# Shaping a minibinder against a cyclodipeptide synthase

The starting design is a 63-residue minibinder that lays its second helix across a mostly helical surface of its target, a cyclodipeptide synthase from Candidatus Paracaedibacteraceae.

Target sequence: MTVVPNIVDQPEIMYDPRVDSKGHALIGVSPFNGYYNSQNIDVLVAWAAENFKEFHVFTMDGASKYNLMAQGYSEEEAIKKTRKQDKHLYNKIVRALKKIGCPPSDVMSKILLISDLKRNNKYQELYNIYCDFYEKNQDFQEDCLNAAKAILHGKMMTNIDQAAEIAVRYLLEEIPVWFDTPAIMNIQSSVFVYKDLPFYWKKVCCDYNLVSPHQQIYIKDDIS

Starting binder sequence: SEKEKQLKALKKAEKEFEKAMKVLKKKAEKDGNEIALALIKEMKHIFTTAADRLEVLIGYDDD

Computed backbone of the complex, before any changes:
Amino acid sequence: MTVVPNIVDQPEIMYDPRVDSKGHALIGVSPFNGYYNSQNIDVLVAWAAENFKEFHVFTMDGASKYNLMAQGYSEEEAIKKTRKQDKHLYNKIVRALKKIGCPPSDVMSKILLISDLKRNNKYQELYNIYCDFYEKNQDFQEDCLNAAKAILHGKMMTNIDQAAEIAVRYLLEEIPVWFDTPAIMNIQSSVFVYKDLPFYWKKVCCDYNLVSPHQQIYIKDDIS
Amino acid sequence: SEKEKQLKALKKAEKEFEKAMKVLKKKAEKDGNEIALALIKEMKHIFTTAADRLEVLIGYDDD
Repeated sequence: MTVVPNIVDQPEIMYDPRVDSKGHALIGVSPFNGYYNSQNIDVLVAWAAENFKEFHVFTMDGASKYNLMAQGYSEEEAIKKTRKQDKHLYNKIVRALKKIGCPPSDVMSKILLISDLKRNNKYQELYNIYCDFYEKNQDFQEDCLNAAKAILHGKMMTNIDQAAEIAVRYLLEEIPVWFDTPAIMNIQSSVFVYKDLPFYWKKVCCDYNLVSPHQQIYIKDDIS
Repeated sequence: SEKEKQLKALKKAEKEFEKAMKVLKKKAEKDGNEIALALIKEMKHIFTTAADRLEVLIGYDDD
């Protein structure tokens, strides 16, 4: 009878997954934020292992080049600097997984890299859909660009609008993961866990009804 | 040690790969071959990502 799925609720933000301790968590980590140091990554990984049946750790390897290019680095310099940052972050994640007893043979499968997900057909389908929406919906485009400007805040820019056009590529690459990890990973549901949800990024996630009903977002900033 | 031999072999493989990619990139740039340039960029990313992961697992260190 019903021809259209009834997606009436906004995605769950600031939800406590300990009440729903089943399912999957995707722990986002970033080199941009000192919050994701070795100690905090250890705590996040241990917390995920304790509270979810399965989890992965996600990072946007390679994509930091866009933020560096927006700041004026050449593409070659940005790629080289990004690779160094990614290697350090990967090492912290590996150490955290070993500390909770993850066998060495399983460590690689617990780490999801955006560079690997780009080869996933479903990721590419979603990426194309959301990029098309970005090109056609001026409010969504503006919110994404303003989110990119917020990432660049405090950095010297002679033309912030031009810099945001470069930096927004990072955000566009991560959108499919924030919005529909269940589809990408072929799992029933997932909780994306991250430190914060800044004003414009919250608008991107919440105001356009694009987040899958099987995807939750949990803002976890309470590491003691 | 076996760990040192593995790391040395990995670094050697990365250097040889990098040399080959530079040669292919120069040729593709000279020919204006945009498809080849894109493929070279993808190959470099795949290889360096895998090499960095393997280095971490072989040479696990406590900083």

On helix 2, binder T48 and D52 rest against target R83, while binder R53, V56 and L57 cover a patch formed by target Y90, N91, V94, M108 and L113. Binder Y60, in the loop beyond, leans on target K98. Salt bridges join binder E14 (helix 1) and D52 to target R83, binder E55 to target K87, binder K41 to target E75, and binder R53 to target D116.

All structures here are computed, and each change in binding reflects a model's assessment of the interface, not a measurement. Every mutant is made from, and compared with, the current lead, meaning the best design so far. Replacements always refer to the binder.

## Helix 2 and the loop beyond it

What does H45F, in helix 2, do?

Prediction: The mutant ranks better and becomes the current lead. The histidine only grazes target D61 and S115, whereas phenylalanine settles against both and against target G62. A larger, nonpolar ring probably covers this surface more fully, and glycine, having no side chain, leaves it room.

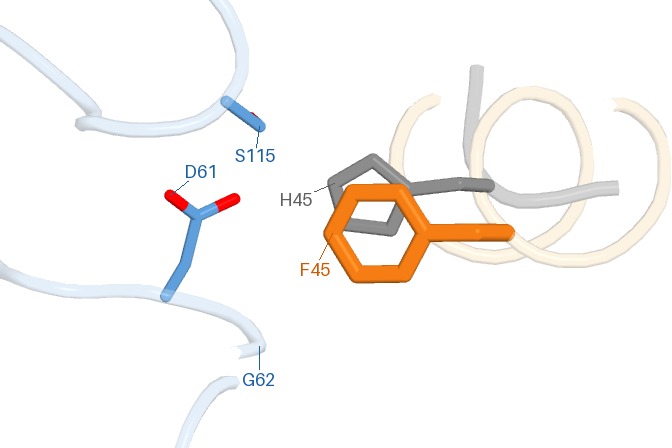
H45F beside target D61, G62 and S115, with the old side chain gray, the new one orange and target residues blue. Here and below, any dashes link polar atoms that lie close in one sampled model; the text goes by what most predictions agree on, which may be fewer bonds.

How do T48Y and L57P, both in helix 2, fare together?

Prediction: They are strongly disfavored by the calculation, and neither is kept. In the lead, T48 meets target R83 and L57 meets target M108, but the mutant cannot be placed reliably. Proline is a plausible culprit because it breaks a helix's backbone hydrogen bonding, though the tyrosine may also contribute.

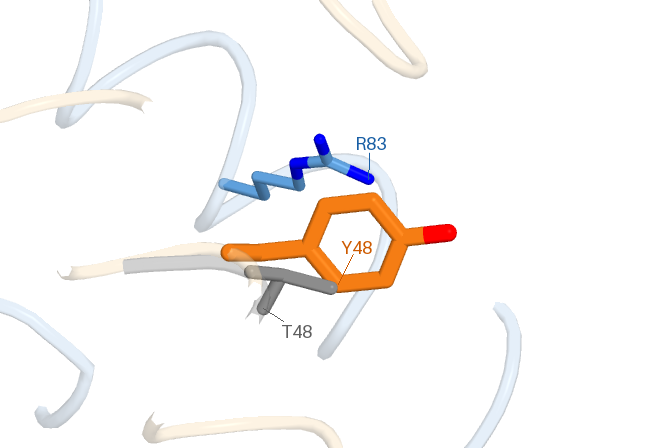
T48Y near target R83, with the mutant overlaid on the lead's pose.

What happens with F45H and R53G?

Prediction: The pair ranks far worse, so the lead stands. The model finds no dependable arrangement for the complex. Restoring histidine undoes the earlier gain, and glycine removes the side chain that lay against target Y90, M108 and L113 and paired with target D116. Glycine's flexibility may also weaken helix 2.

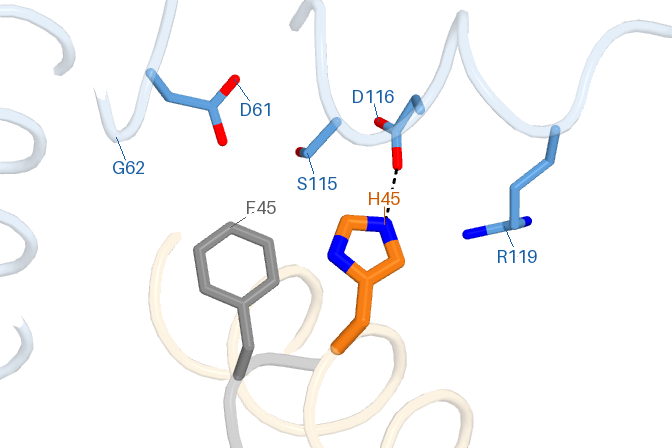
F45H with target D61, G62, S115, D116 and R119.

What about T48F with L57M?

Prediction: Predicted affinity increases, and both replacements enter the lead. F48 lies against target R83 as threonine did, now offering a broad ring of the kind that often suits arginine. The flexible M57 trades leucine's contact with target M108 for target V94, P104 and V107, all nonpolar. Binder K11 also comes near the similarly charged target K87. Either replacement could be responsible for the gain.

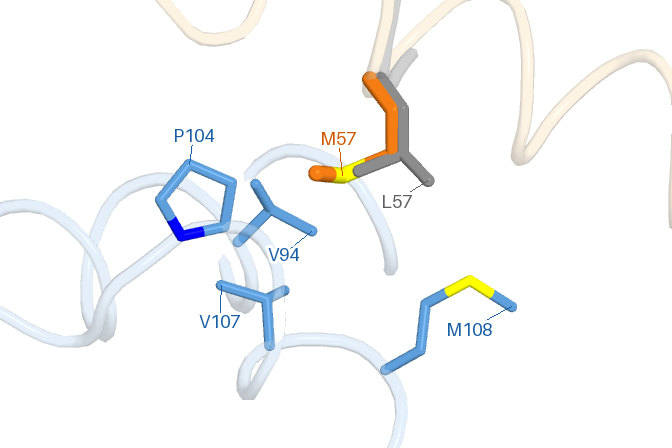
L57M among target V94, P104, V107 and M108.

How does the interface respond to F48K and, in the loop, Y60L?

Prediction: This mutant is predicted to bind more weakly and is set aside. K48 still touches target R83 but brings a positive charge up to another. L60 stays against target V94, K98 and P104, yet loses target V107 and the tyrosine's hydrogen bonds, one from its backbone to target K98 and one to the backbone of target C102. Both changes plausibly cost something, even though binder K11 is no longer near target K87.

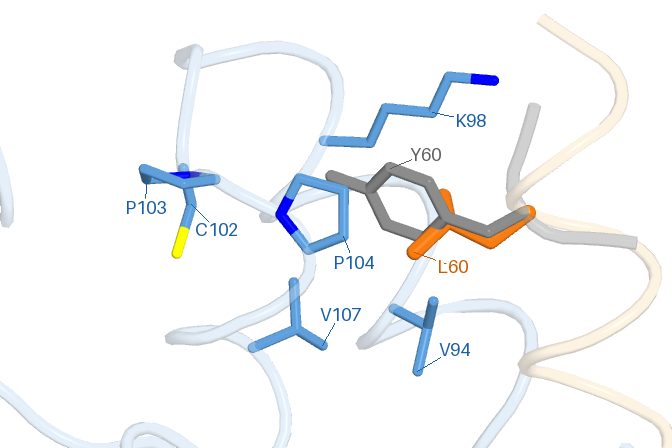
Y60L with target V94, K98, C102, P103, P104 and V107.

## The face toward target K87, Y90 and V94

What comes of V56I, late in helix 2?

Prediction: The calculation favors it, and it joins the lead. Isoleucine touches the same target residues as valine: Y90, N91 and V94. With no new partner to explain the gain, the likely reason is that one extra carbon fills the space more snugly while keeping the branched shape.

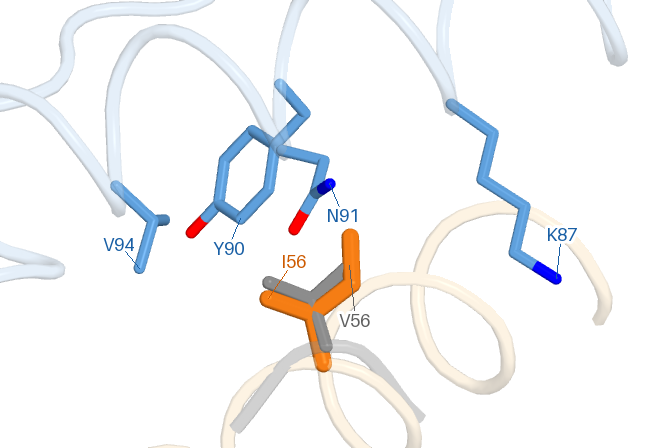
V56I beside target K87, Y90, N91 and V94.

What is the effect of D52E, in the same helix?

Prediction: It ranks far worse, and aspartate stays. D52 forms salt bridges with target R83 and K87 and nestles against the latter. Glutamate has the same charge, yet the mutant's position on the target becomes uncertain. This suggests that reach matters here, and that one more carbon misplaces the carboxylate.

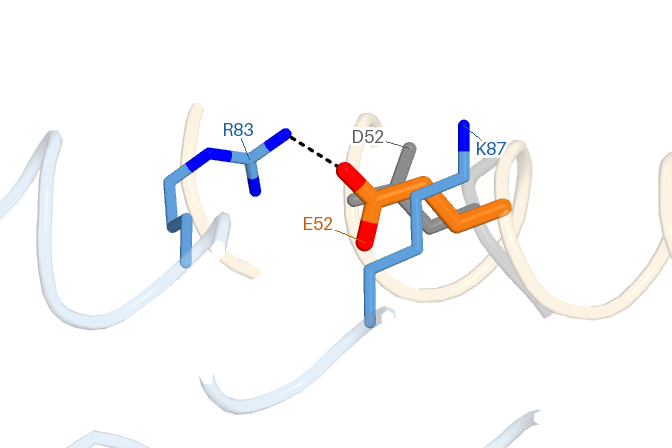
D52E with target R83 and K87.

Where do I56F and M57L take the design?

Prediction: Predicted affinity decreases sharply, and both are dropped. No trustworthy model of the complex emerges. Leucine at 57 was tolerated in earlier leads, so suspicion falls on the bulky F56, which may not fit against target Y90, N91 and V94. Giving up methionine's contacts with target P104 and V107 could add to the loss.

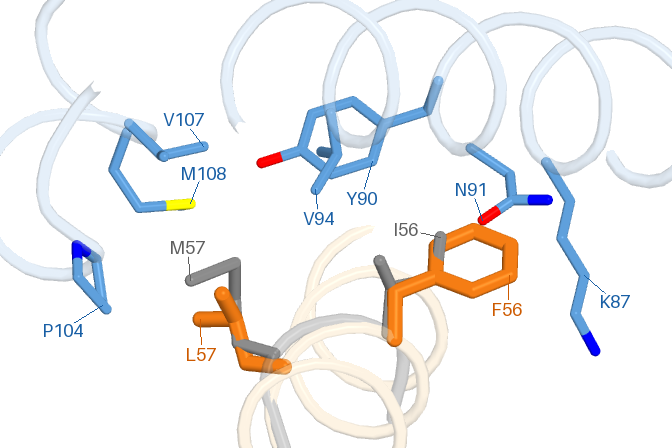
I56F and M57L with target K87, Y90, N91, V94, P104, V107 and M108.

What follows from R53F together with Y60F?

Prediction: The mutant is predicted to bind more tightly and takes over as the current lead. F53 gives up arginine's salt bridge to target D116 and its contact with target L113, keeps target Y90, and reaches target M108 and I111. These largely nonpolar neighbors should suit a phenyl ring. F60 loses the hydrogen bond to the backbone of target C102, but retains tyrosine's other contacts, including its backbone hydrogen bond to target K98. The lost polar bonds appear dispensable in this combination, though neither replacement can claim the gain alone.

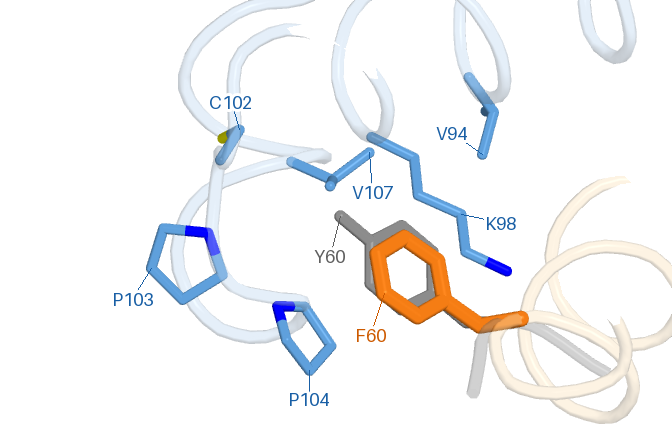
Y60F with target V94, K98, C102, P103, P104 and V107.

How does the combination of I56Q and F60M do?

Prediction: It ranks much worse, leaving the lead unchanged. The model cannot settle on a placement. Glutamine puts a polar amide where isoleucine met target Y90, N91 and V94, and methionine removes the ring that spanned target V94, K98, P104 and V107. Either could loosen this end of the interface.

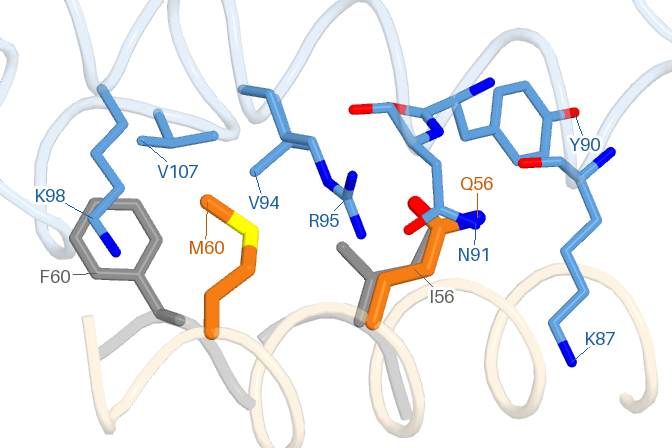
I56Q and F60M overlaid on the lead's pose, near target Y90, N91, V94, K98 and V107.

## The flanks and center of the interface

What does M43L, in helix 2, change?

Prediction: The ranking is about the same, and methionine is retained. Neither side chain makes lasting contact with the target, which fits the neutral result. Binder K11 loses its closeness to target K87, with no evident benefit.

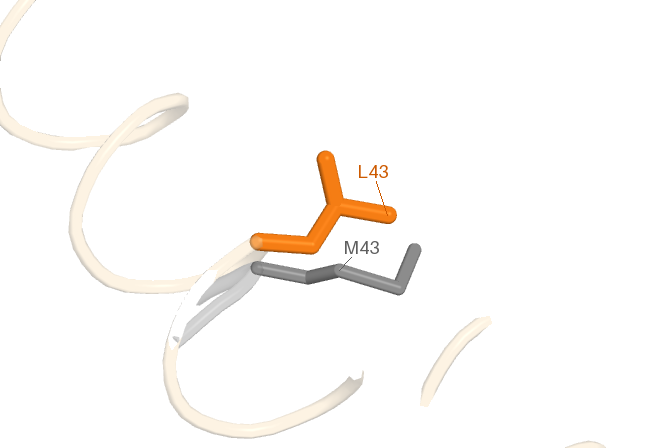
M43L, with no target residue close enough to be drawn.

What happens when K41N accompanies M57W?

Prediction: The calculation heavily disfavors the pair, and neither is carried forward. The short, neutral N41 loses lysine's salt bridge to target E75. W57 leaves target P104 and V107 and only brushes target M108, perhaps because its rigid double ring cannot go where methionine does. How the cost divides is unknown.

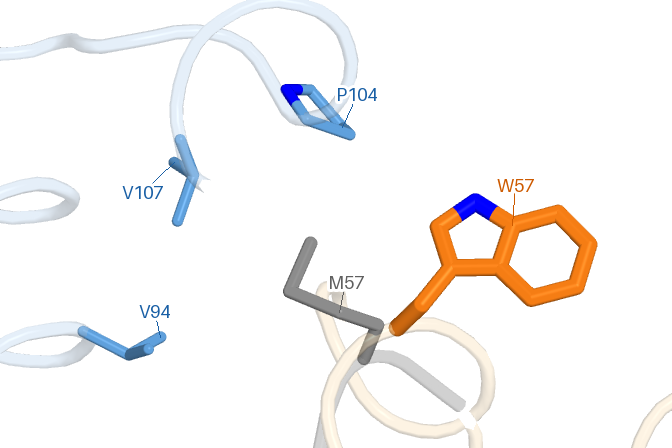
M57W near target V94, P104 and V107.

How do F53H and I56Y fare?

Prediction: Binding is predicted to be far weaker, so the lead holds. The mutant has no reliable placement. Histidine is more polar than the phenylalanine that lay against target Y90, M108 and I111, and tyrosine again puts a large ring at 56. Crowding there would fit the I56F mutant too, but neither ring is tested alone.

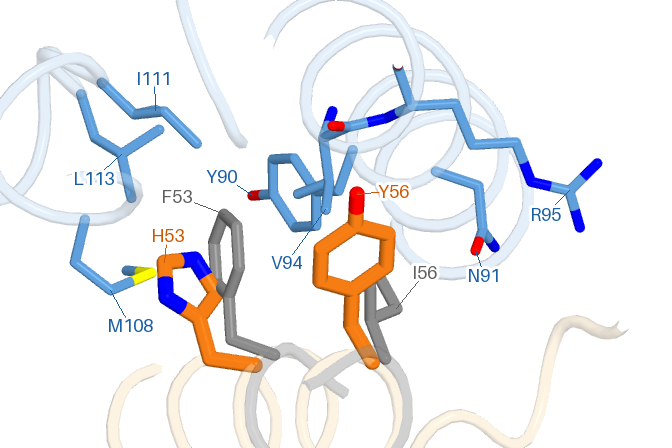
F53H and I56Y overlaid on the lead's pose, near target Y90, N91, V94, M108, I111 and L113.

What about K25H, in helix 1, with D52Y?

Prediction: Predicted affinity decreases steeply, and both are discarded. The complex is too uncertain to read new contacts from. In the lead, K25 pairs with target E76, a role that mostly neutral histidine would fill poorly. Tyrosine removes the charge that engaged target R83 and K87. Given the D52E result, position 52 may be enough to explain the loss.

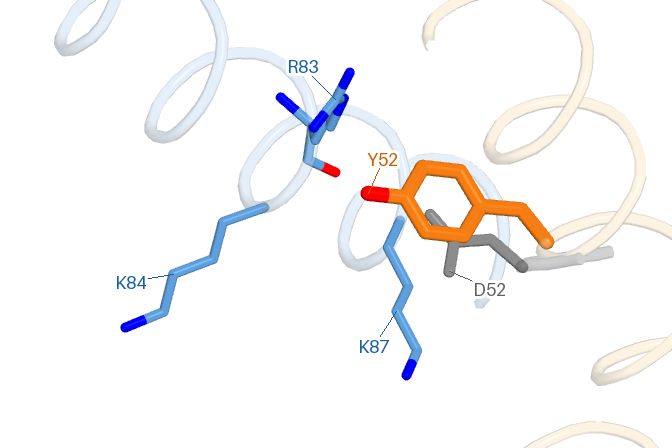
D52Y with target R83, K84 and K87.

What does E42D, in helix 2, do?

Prediction: The ranking hardly moves, and glutamate remains. E42 only skims target R119, and the shorter aspartate has no stable partner. That fringe contact seems to matter little.

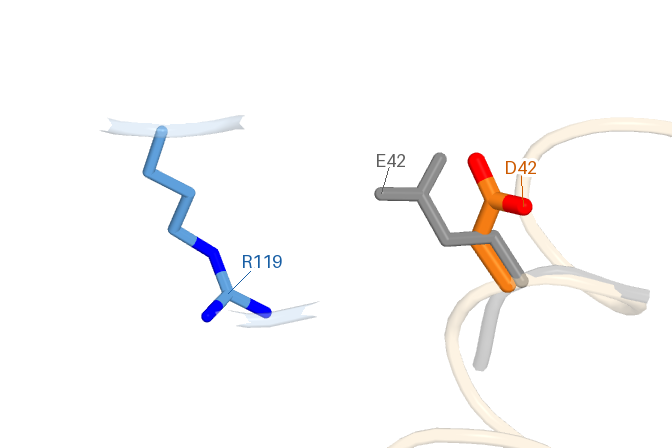
E42D near target R119.

## The whole interface

The best design carries H45F, T48F, R53F, V56I, L57M and Y60F. It ranks far better than the start, and its interface is predicted with confidence.

Final binder sequence: SEKEKQLKALKKAEKEFEKAMKVLKKKAEKDGNEIALALIKEMKFIFFTAADFLEIMIGFDDD

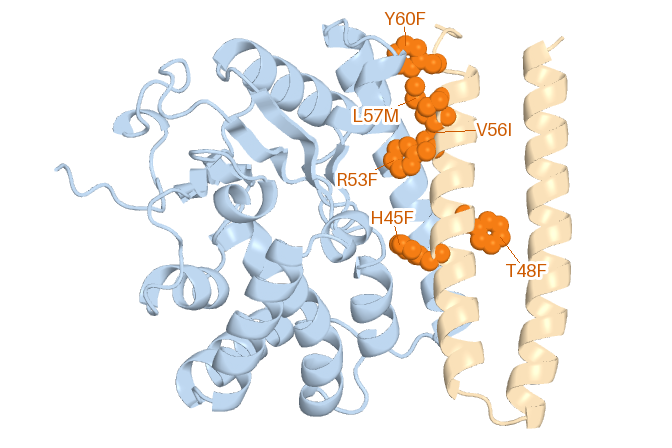
The final complex, with the target pale blue, the binder pale orange and side chains that differ from the start shown as orange spheres.

The predictions favor a nonpolar stripe along helix 2 and its loop. Binder position 45 prefers phenylalanine against target D61, G62 and S115, and position 56 prefers isoleucine against target Y90, N91 and V94. Support for the rest comes from paired replacements: phenylalanine at 48 against target R83, phenylalanine at 53 against target Y90, M108 and I111, methionine at 57 against target P104 and V107, and an aromatic ring at 60 between target V94, K98 and P104.

Among the charged positions, the predictions most clearly favor a short acid, aspartate, at binder 52 to bridge target R83 and K87. The best design also keeps binder E14 and E55 paired with those residues, and binder K25 and K41 with target E76 and E75. Binder positions 42 and 43 tolerate the conservative replacements tried.

The calculation argues against lengthening D52. With less certainty, because these replacements come in pairs, it also disfavors proline or glycine in helix 2, positive charge at 48, histidine at 53, aromatic or polar side chains at 56, tryptophan at 57 and loss of the ring at 60.